# Fitting a two-helix minibinder to a bacterial HEPN domain protein

This site on a bacterial HEPN domain-containing protein posed a mixed chemical problem. Its helices presented acidic side chains among small and nonpolar ones, while the adjoining loops combined polar groups with aromatic rings. A binder had to cover the greasy surface without burying charges or hydrogen-bonding groups unpaired. All structures and outcomes here were computed, not measured.

Target sequence: MDDPKIELVQSWLTKARNDLGSARRLASDPEPYLDIAIYHCQQAAEKALKEFLVYHDIEFEKNHNLSILVDLCKGIEPSFQLFDDAAATLTPYATGYRYPNEFFEPNPDEQEVKEAIQLAQQIFDFIRDHLPEAARPRIK

Starting binder, 72 residues: MSEAERHERLRKALAKTASDLFSIGMGLIDLFEAAQGIDPALAQRSYDTLVEVSATHFVLHKKLIKERRLAQ

This is the structural model for those sequences.
Amino acid sequence: MDDPKIELVQSWLTKARNDLGSARRLASDPEPYLDIAIYHCQQAAEKALKEFLVYHDIEFEKNHNLSILVDLCKGIEPSFQLFDDAAATLTPYATGYRYPNEFFEPNPDEQEVKEAIQLAQQIFDFIRDHLPEAARPRIK
Amino acid sequence: MSEAERHERLRKALAKTASDLFSIGMGLIDLFEAAQGIDPALAQRSYDTLVEVSATHFVLHKKLIKERRLAQ
């Protein structure tokens, strides 16, 4: 019987990988869906950070603020400080295009999405590499 | 302090402040929604504050991206 926690972590990291895949496809479509793509970048990072905490039995409240999650991860692995800027950058993409204001464009531009994908991938890869093989997404 | 050190300090302050504003904004959305139909003045104040918090957050977000690009 496999460890239920390890299987749960693996399942959610697979969903995070799917978020990254969705972001890439939505951004590269001939009619790109950049607002949705960038949202998936934040979701991928959020899931990956939360699953690192779950694996290490760290409790956390429901939270879309990636900087808070990164701060918690630093308690286990201090090198997570590498992601302070990335976390702050990705955090608003959970909601940032939901509420109108005079300063937000309706959609992010392509460069912002490309950078968000890169940052989310870096966070995901770092977390995957700091977990045992059994907890990682299966190779497709 | 060197120019690079000044930019690093600015980048860290931007990241921290943007994180705090995001959390405040999420709380204001919750307050706005909870006050609707119960306390119209509180709902209105919450919405007005959310607009200002969001506007400031947008400015800081763009500056954080600029500072991160300079560090590369």

At the start, binder helix 1 placed S19, F22 and S23 around target N65 and paired R11 with target D85. Helix 2 touched target F103 and F104, crossed target P92, and ended with R69 against target E115. Each mutant was built from the best design so far, called the working design, and compared with it.

## The central pocket and the helix flanks

The model indicated that L14S+F22W+V51A greatly strengthened the interface. On helix 1, F22 had packed against target H64, N65 and T91. W22 kept these, reached target P92 and F104, and hydrogen-bonded to target T95, as an indole's larger ring and NH allow. Position 14 made no lasting contact either way, and A51 on helix 2 only grazed target F103. Tryptophan was the likeliest contributor, though it was not isolated. This mutant became the working design.

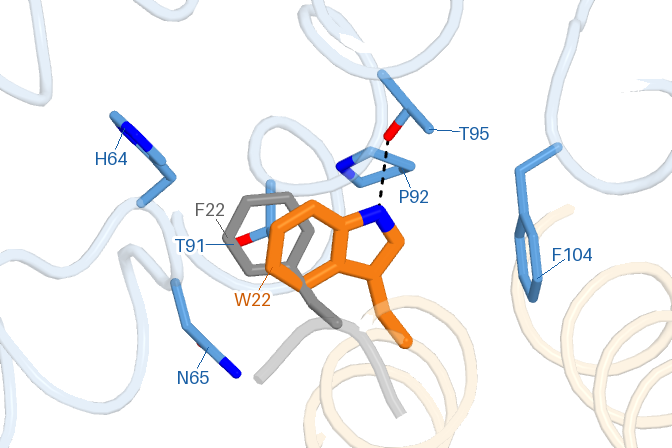
F22W among target H64, N65, T91, P92, T95 and F104, with the old side chain gray, the new one orange and target residues blue. Dashes in these pictures mark polar contacts in a single prediction; the discussion ignores those that don't recur across predictions.

Introduced into the working design, Y47K+I65Y+R68V produced a large predicted loss in binding. Along binder helix 2, Y47 had packed on target F103, I65 on target E112 and R68 on target L119. The mutant could not be placed reliably, so the effects of losing a ring, adding bulk and shortening an arginine remained inseparable.

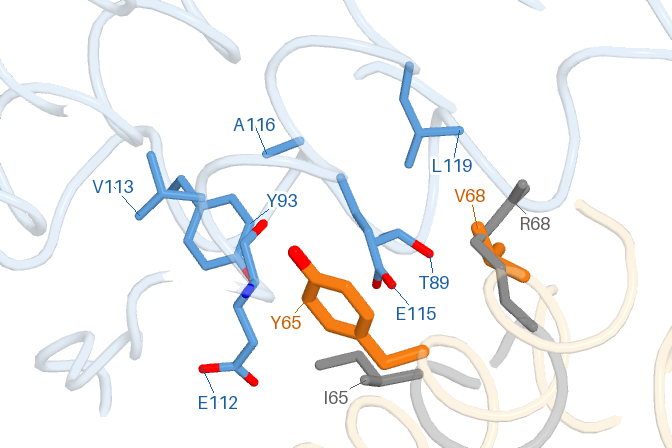
I65Y and R68V with target T89, Y93, E112, E115 and L119.

There was reason to expect much weaker binding from R11N+S19T+L50F. The short, neutral N11 lost the salt bridge to target D85. T19 lost serine's hydrogen bonds to target N65 and S67, perhaps because its extra methyl fitted poorly. On helix 2, position 50 traded target F103 for Y99. The binder shifted, and fresh contacts with the target's aromatic loop evidently did not compensate.

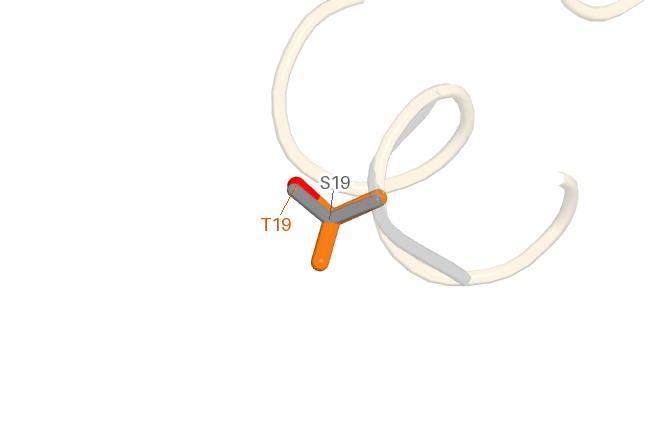
S19T, with the old binder laid onto the new pose and no target residue near enough to draw.

Checked in silico, S46A+F58D+K63E looked like an upgrade. None of these helix 2 positions had held a steady contact, and afterward only D58 brushed target F104. Elsewhere, binder S19 regained a hydrogen bond to target N65, while binder H61 packed on target P92 and swapped its hydrogen bond from target Y93 to the T89 backbone. The benefit may therefore have been indirect. All three edits were carried forward.

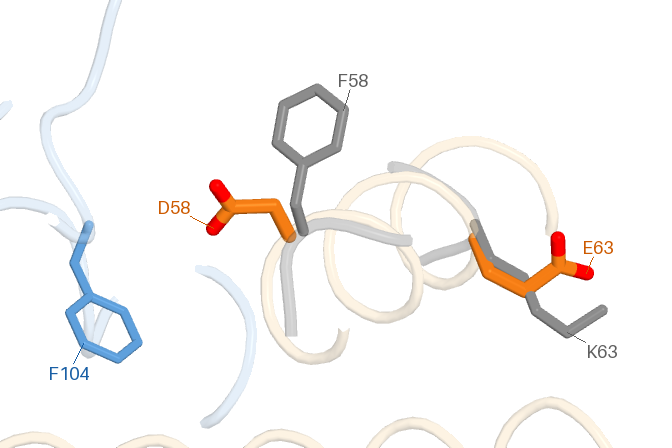
F58D and K63E with target F104.

## The aromatic loop and the acidic residues

The A15E+S23N+L50Y form was predicted to grip the target far less tightly. No dependable pose emerged. Binder A15 had lain near target D84 and D85, where glutamate could be repelled. Binder S23 had hydrogen-bonded to target N65, and L50 had packed on target F103 and F104, so larger replacements might have crowded either spot.

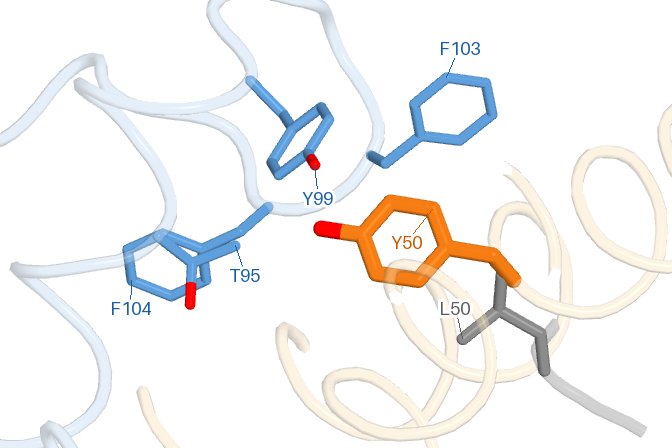
L50Y with target T95, Y99, F103 and F104.

According to the model, L21G+D30M+A51R weakened the interface severely. Binder A51 had by now settled against target F103, whereas the long, charged arginine hardly met that ring. On helix 1, M30 lost a faint contact with target Y99. G21 still skimmed target F104, but glycine may have destabilized the helix.

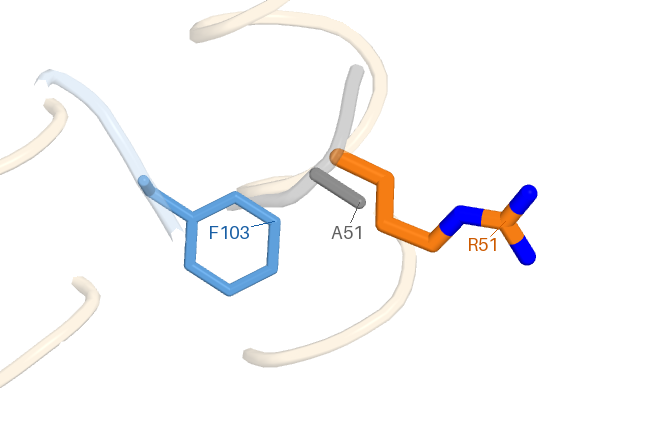
A51R with target F103.

Added to the working design, R11K+L21M brought a predicted loss in binding. K11 kept the charge but lost both packing and the salt bridge with target D85, suggesting that arginine's reach and broad guanidinium mattered. Binder R68 picked up a salt bridge to D85 without rescuing the mutant. M21, like leucine, only grazed target F104.

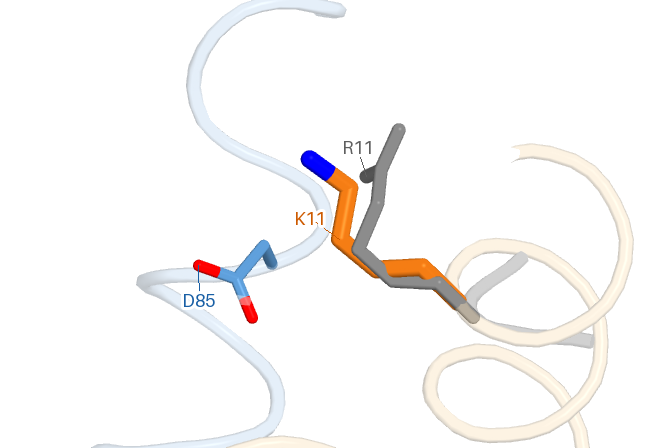
R11K with target D85.

H57W+R69H was expected to make binding much weaker. Binder H57 had packed against target P92 and F104, which binder W22 also touched, so another indole may have lacked room. Histidine, shorter and mostly neutral, was a poor substitute for R69's salt bridge to target E115. Without a trustworthy pose, both explanations remained conjecture.

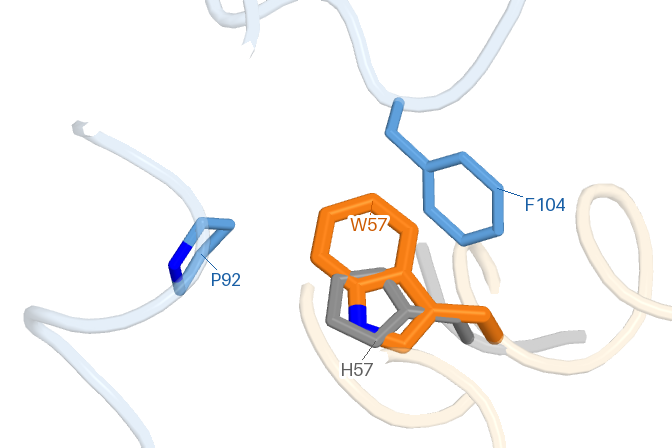
H57W with target P92 and F104.

In silico, Y47F+A51V+R69H looked like a major downgrade. Binder F47 and V51 both still packed on target F103, but removing the tyrosine hydroxyl ended the hydrogen bond to target E102. H69 lost the salt bridge and scarcely reached target E115. Those polar partnerships offered the simplest explanation, although valine could also have contributed.

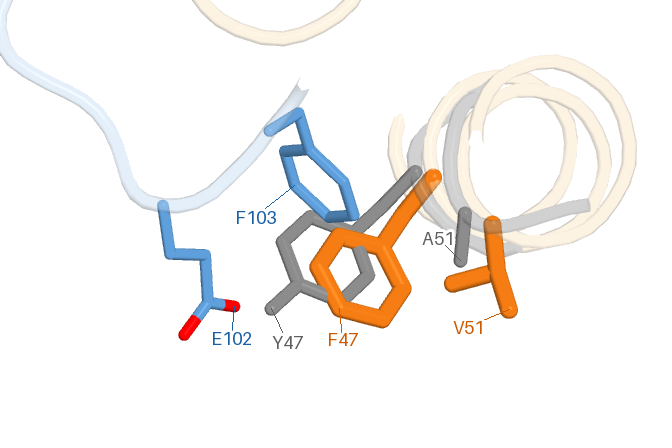
Y47F and A51V with target E102 and F103.

## Helix 1 and its surroundings

The S2T+W22F+A51V form gripped the target less tightly in the model. F22 gave up packing on target H64 and the hydrogen bond to target T95, and binder M26 also lost T95. V51 retained target F103, while position 2, in the binder's opening loop, stayed out of contact. This supported a role for the indole, but positions 22 and 51 had again changed together.

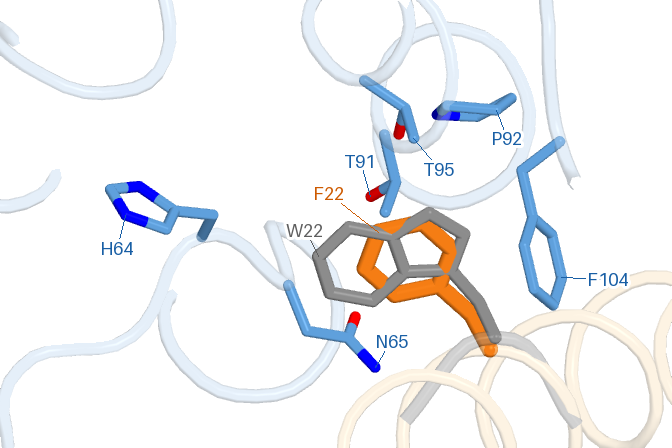
W22F with target H64, N65, T91, P92, T95 and F104.

The model suggested that R11K+M26I+A51G weakened the interface. K11 again failed to engage target D85. Flexible M26 had spanned target T95, Y99 and F104, whereas the shorter, branched isoleucine met only Y99. G51, lacking alanine's methyl, retained little contact with target F103. Any of these losses could have mattered.

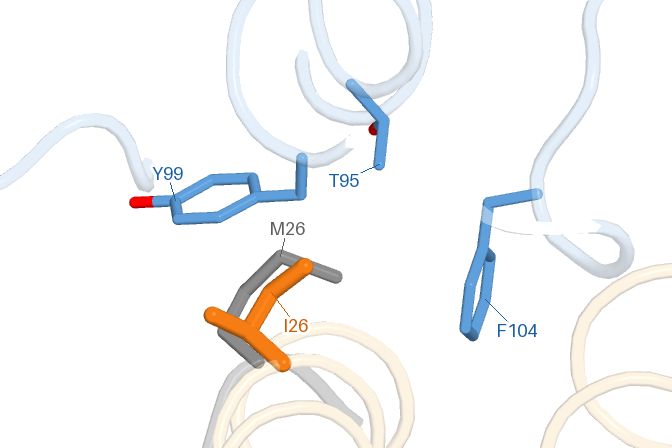
M26I with target T95, Y99 and F104.

Introduced into the working design, F32H+L60V produced a predicted gain in binding. Neither position 32 on helix 1 nor position 60 on helix 2 touched the target steadily, before or after. Binder R68 gained packing on target D85 and lost a hydrogen bond to target T89, but the contacts did not explain the gain. Both edits joined the working design.

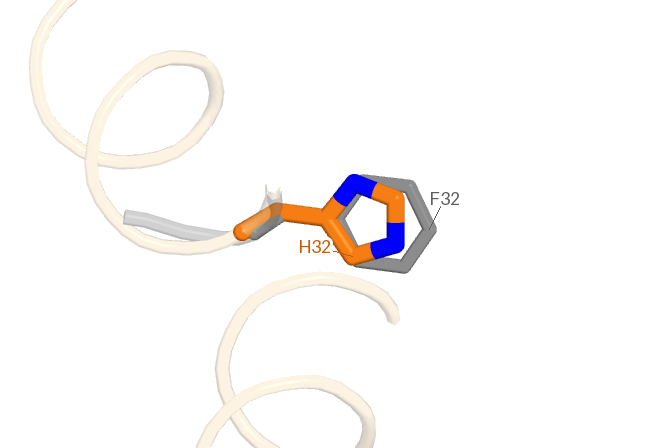
F32H, with no target residue near enough to draw.

## The helical face and the loop edge

There were grounds to expect far weaker binding from A51E+L64R+R68F. Binder L64 had packed on target D85 and A88. R64 kept A88 and hydrogen-bonded to target T89 and the D85 backbone, but binder H61 lost its own bond to T89. F68 preserved packing on target D85 and L119 without the positive charge, and E51 pressed an acid against target F103. Poorly matched charges may have outweighed the new bonds.

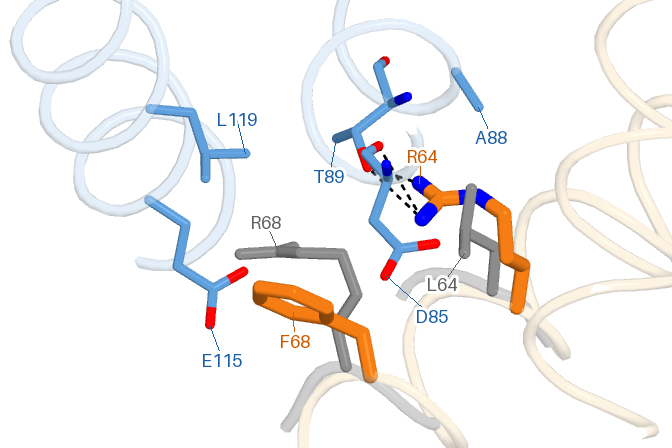
L64R and R68F with target D85, A88, T89, E115 and L119.

Checked computationally, L21M+D58S+R68K looked like a downgrade. Binder K68 packed on target D85 and L119 as arginine had. M21 still brushed target F104, and S58 lost aspartate's marginal contact with it. Such small contact changes left the result unexplained.

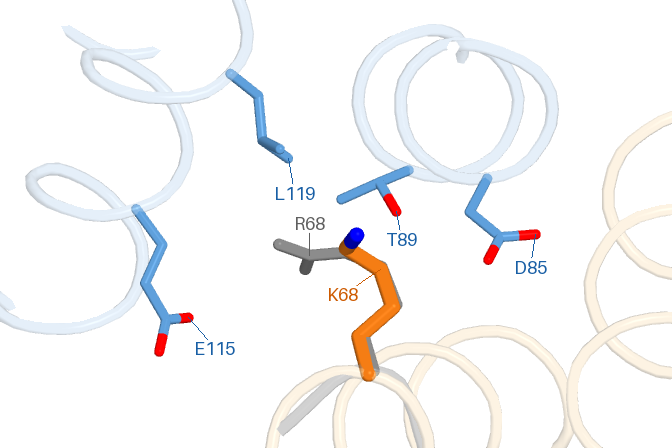
R68K with target D85, T89, E115 and L119.

The M26L+L50E form was predicted to hold the target much less tightly. L26 lost methionine's contacts with target T95, Y99 and F104. E50 left target F103 and F104 and merely grazed target R98. The binder shifted, and its W22 lost the hydrogen bond to target T95. These nonpolar side chains had probably helped seat it against the aromatic loop.

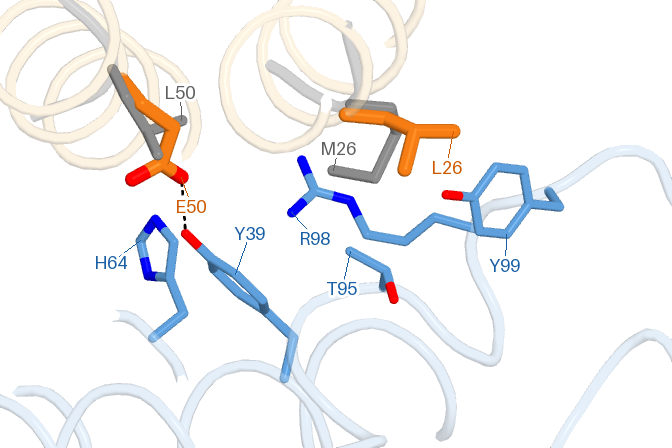
M26L and L50E with target Y39, H64, T95, R98 and Y99, the old binder laid onto the new pose.

The model indicated that A15S+L50F+R69Y greatly weakened the interface. Binder S15 gained hydrogen bonds to target D85 and the D84 backbone, and F50 added target Y99 to its packing. However, Y69 lost target Q111 and the E115 salt bridge, and binder Y47 lost its bond to target E102. The added contacts apparently could not replace those established ones.

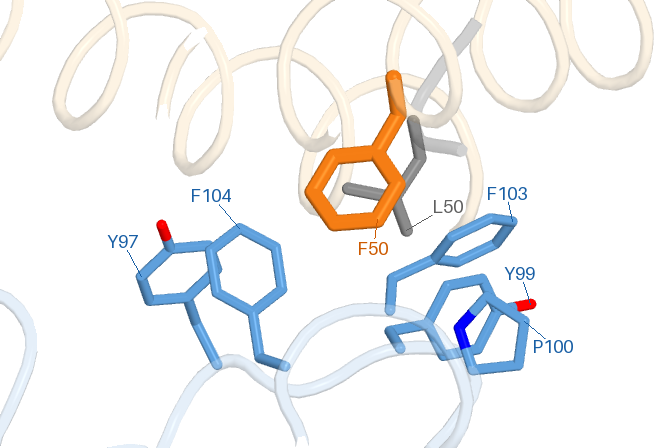
L50F with target Y97, Y99, P100, F103 and F104.

## What the target wants from a binder

The best design carried L14S+F22W+F32H+S46A+V51A+F58D+L60V+K63E. It had a confidently modelled interface and was predicted to bind far better than the start.

Final binder: MSEAERHERLRKASAKTASDLWSIGMGLIDLHEAAQGIDPALAQRAYDTLAEVSATHDVVHKELIKERRLAQ

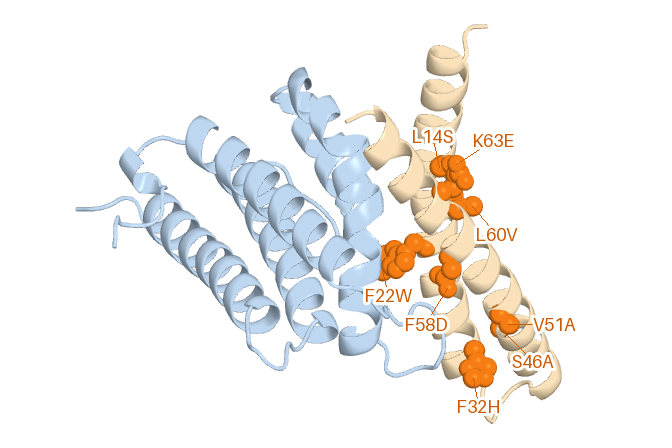
The final complex, with the target pale blue, the binder pale orange and side chains changed from the start as orange spheres.

The predictions favored a nonpolar center: binder W22 packed between target H64, P92 and F104 and bonded to T95, with flexible M26 beside it. Target F103 was best matched by leucine at binder position 50 and alanine at 51. Binder H57, H61 and L64 covered the target helix from D85 to Y93.

Around that center, the predictions favored small hydroxyl side chains at binder positions 19 and 23 for target N65, and tyrosine at 47 for target E102. They also favored arginines at 11 and 69 for target D85 and E115, and at 68 against target D85 and L119.

Changes to avoid were replacing those arginines, even with lysine where it was tried, placing charges against target F103, and putting rings at binder position 50 or extra bulk at 57. Because edits came in groups, these preferences remained inferences, and new contacts alone did not ensure better predicted binding.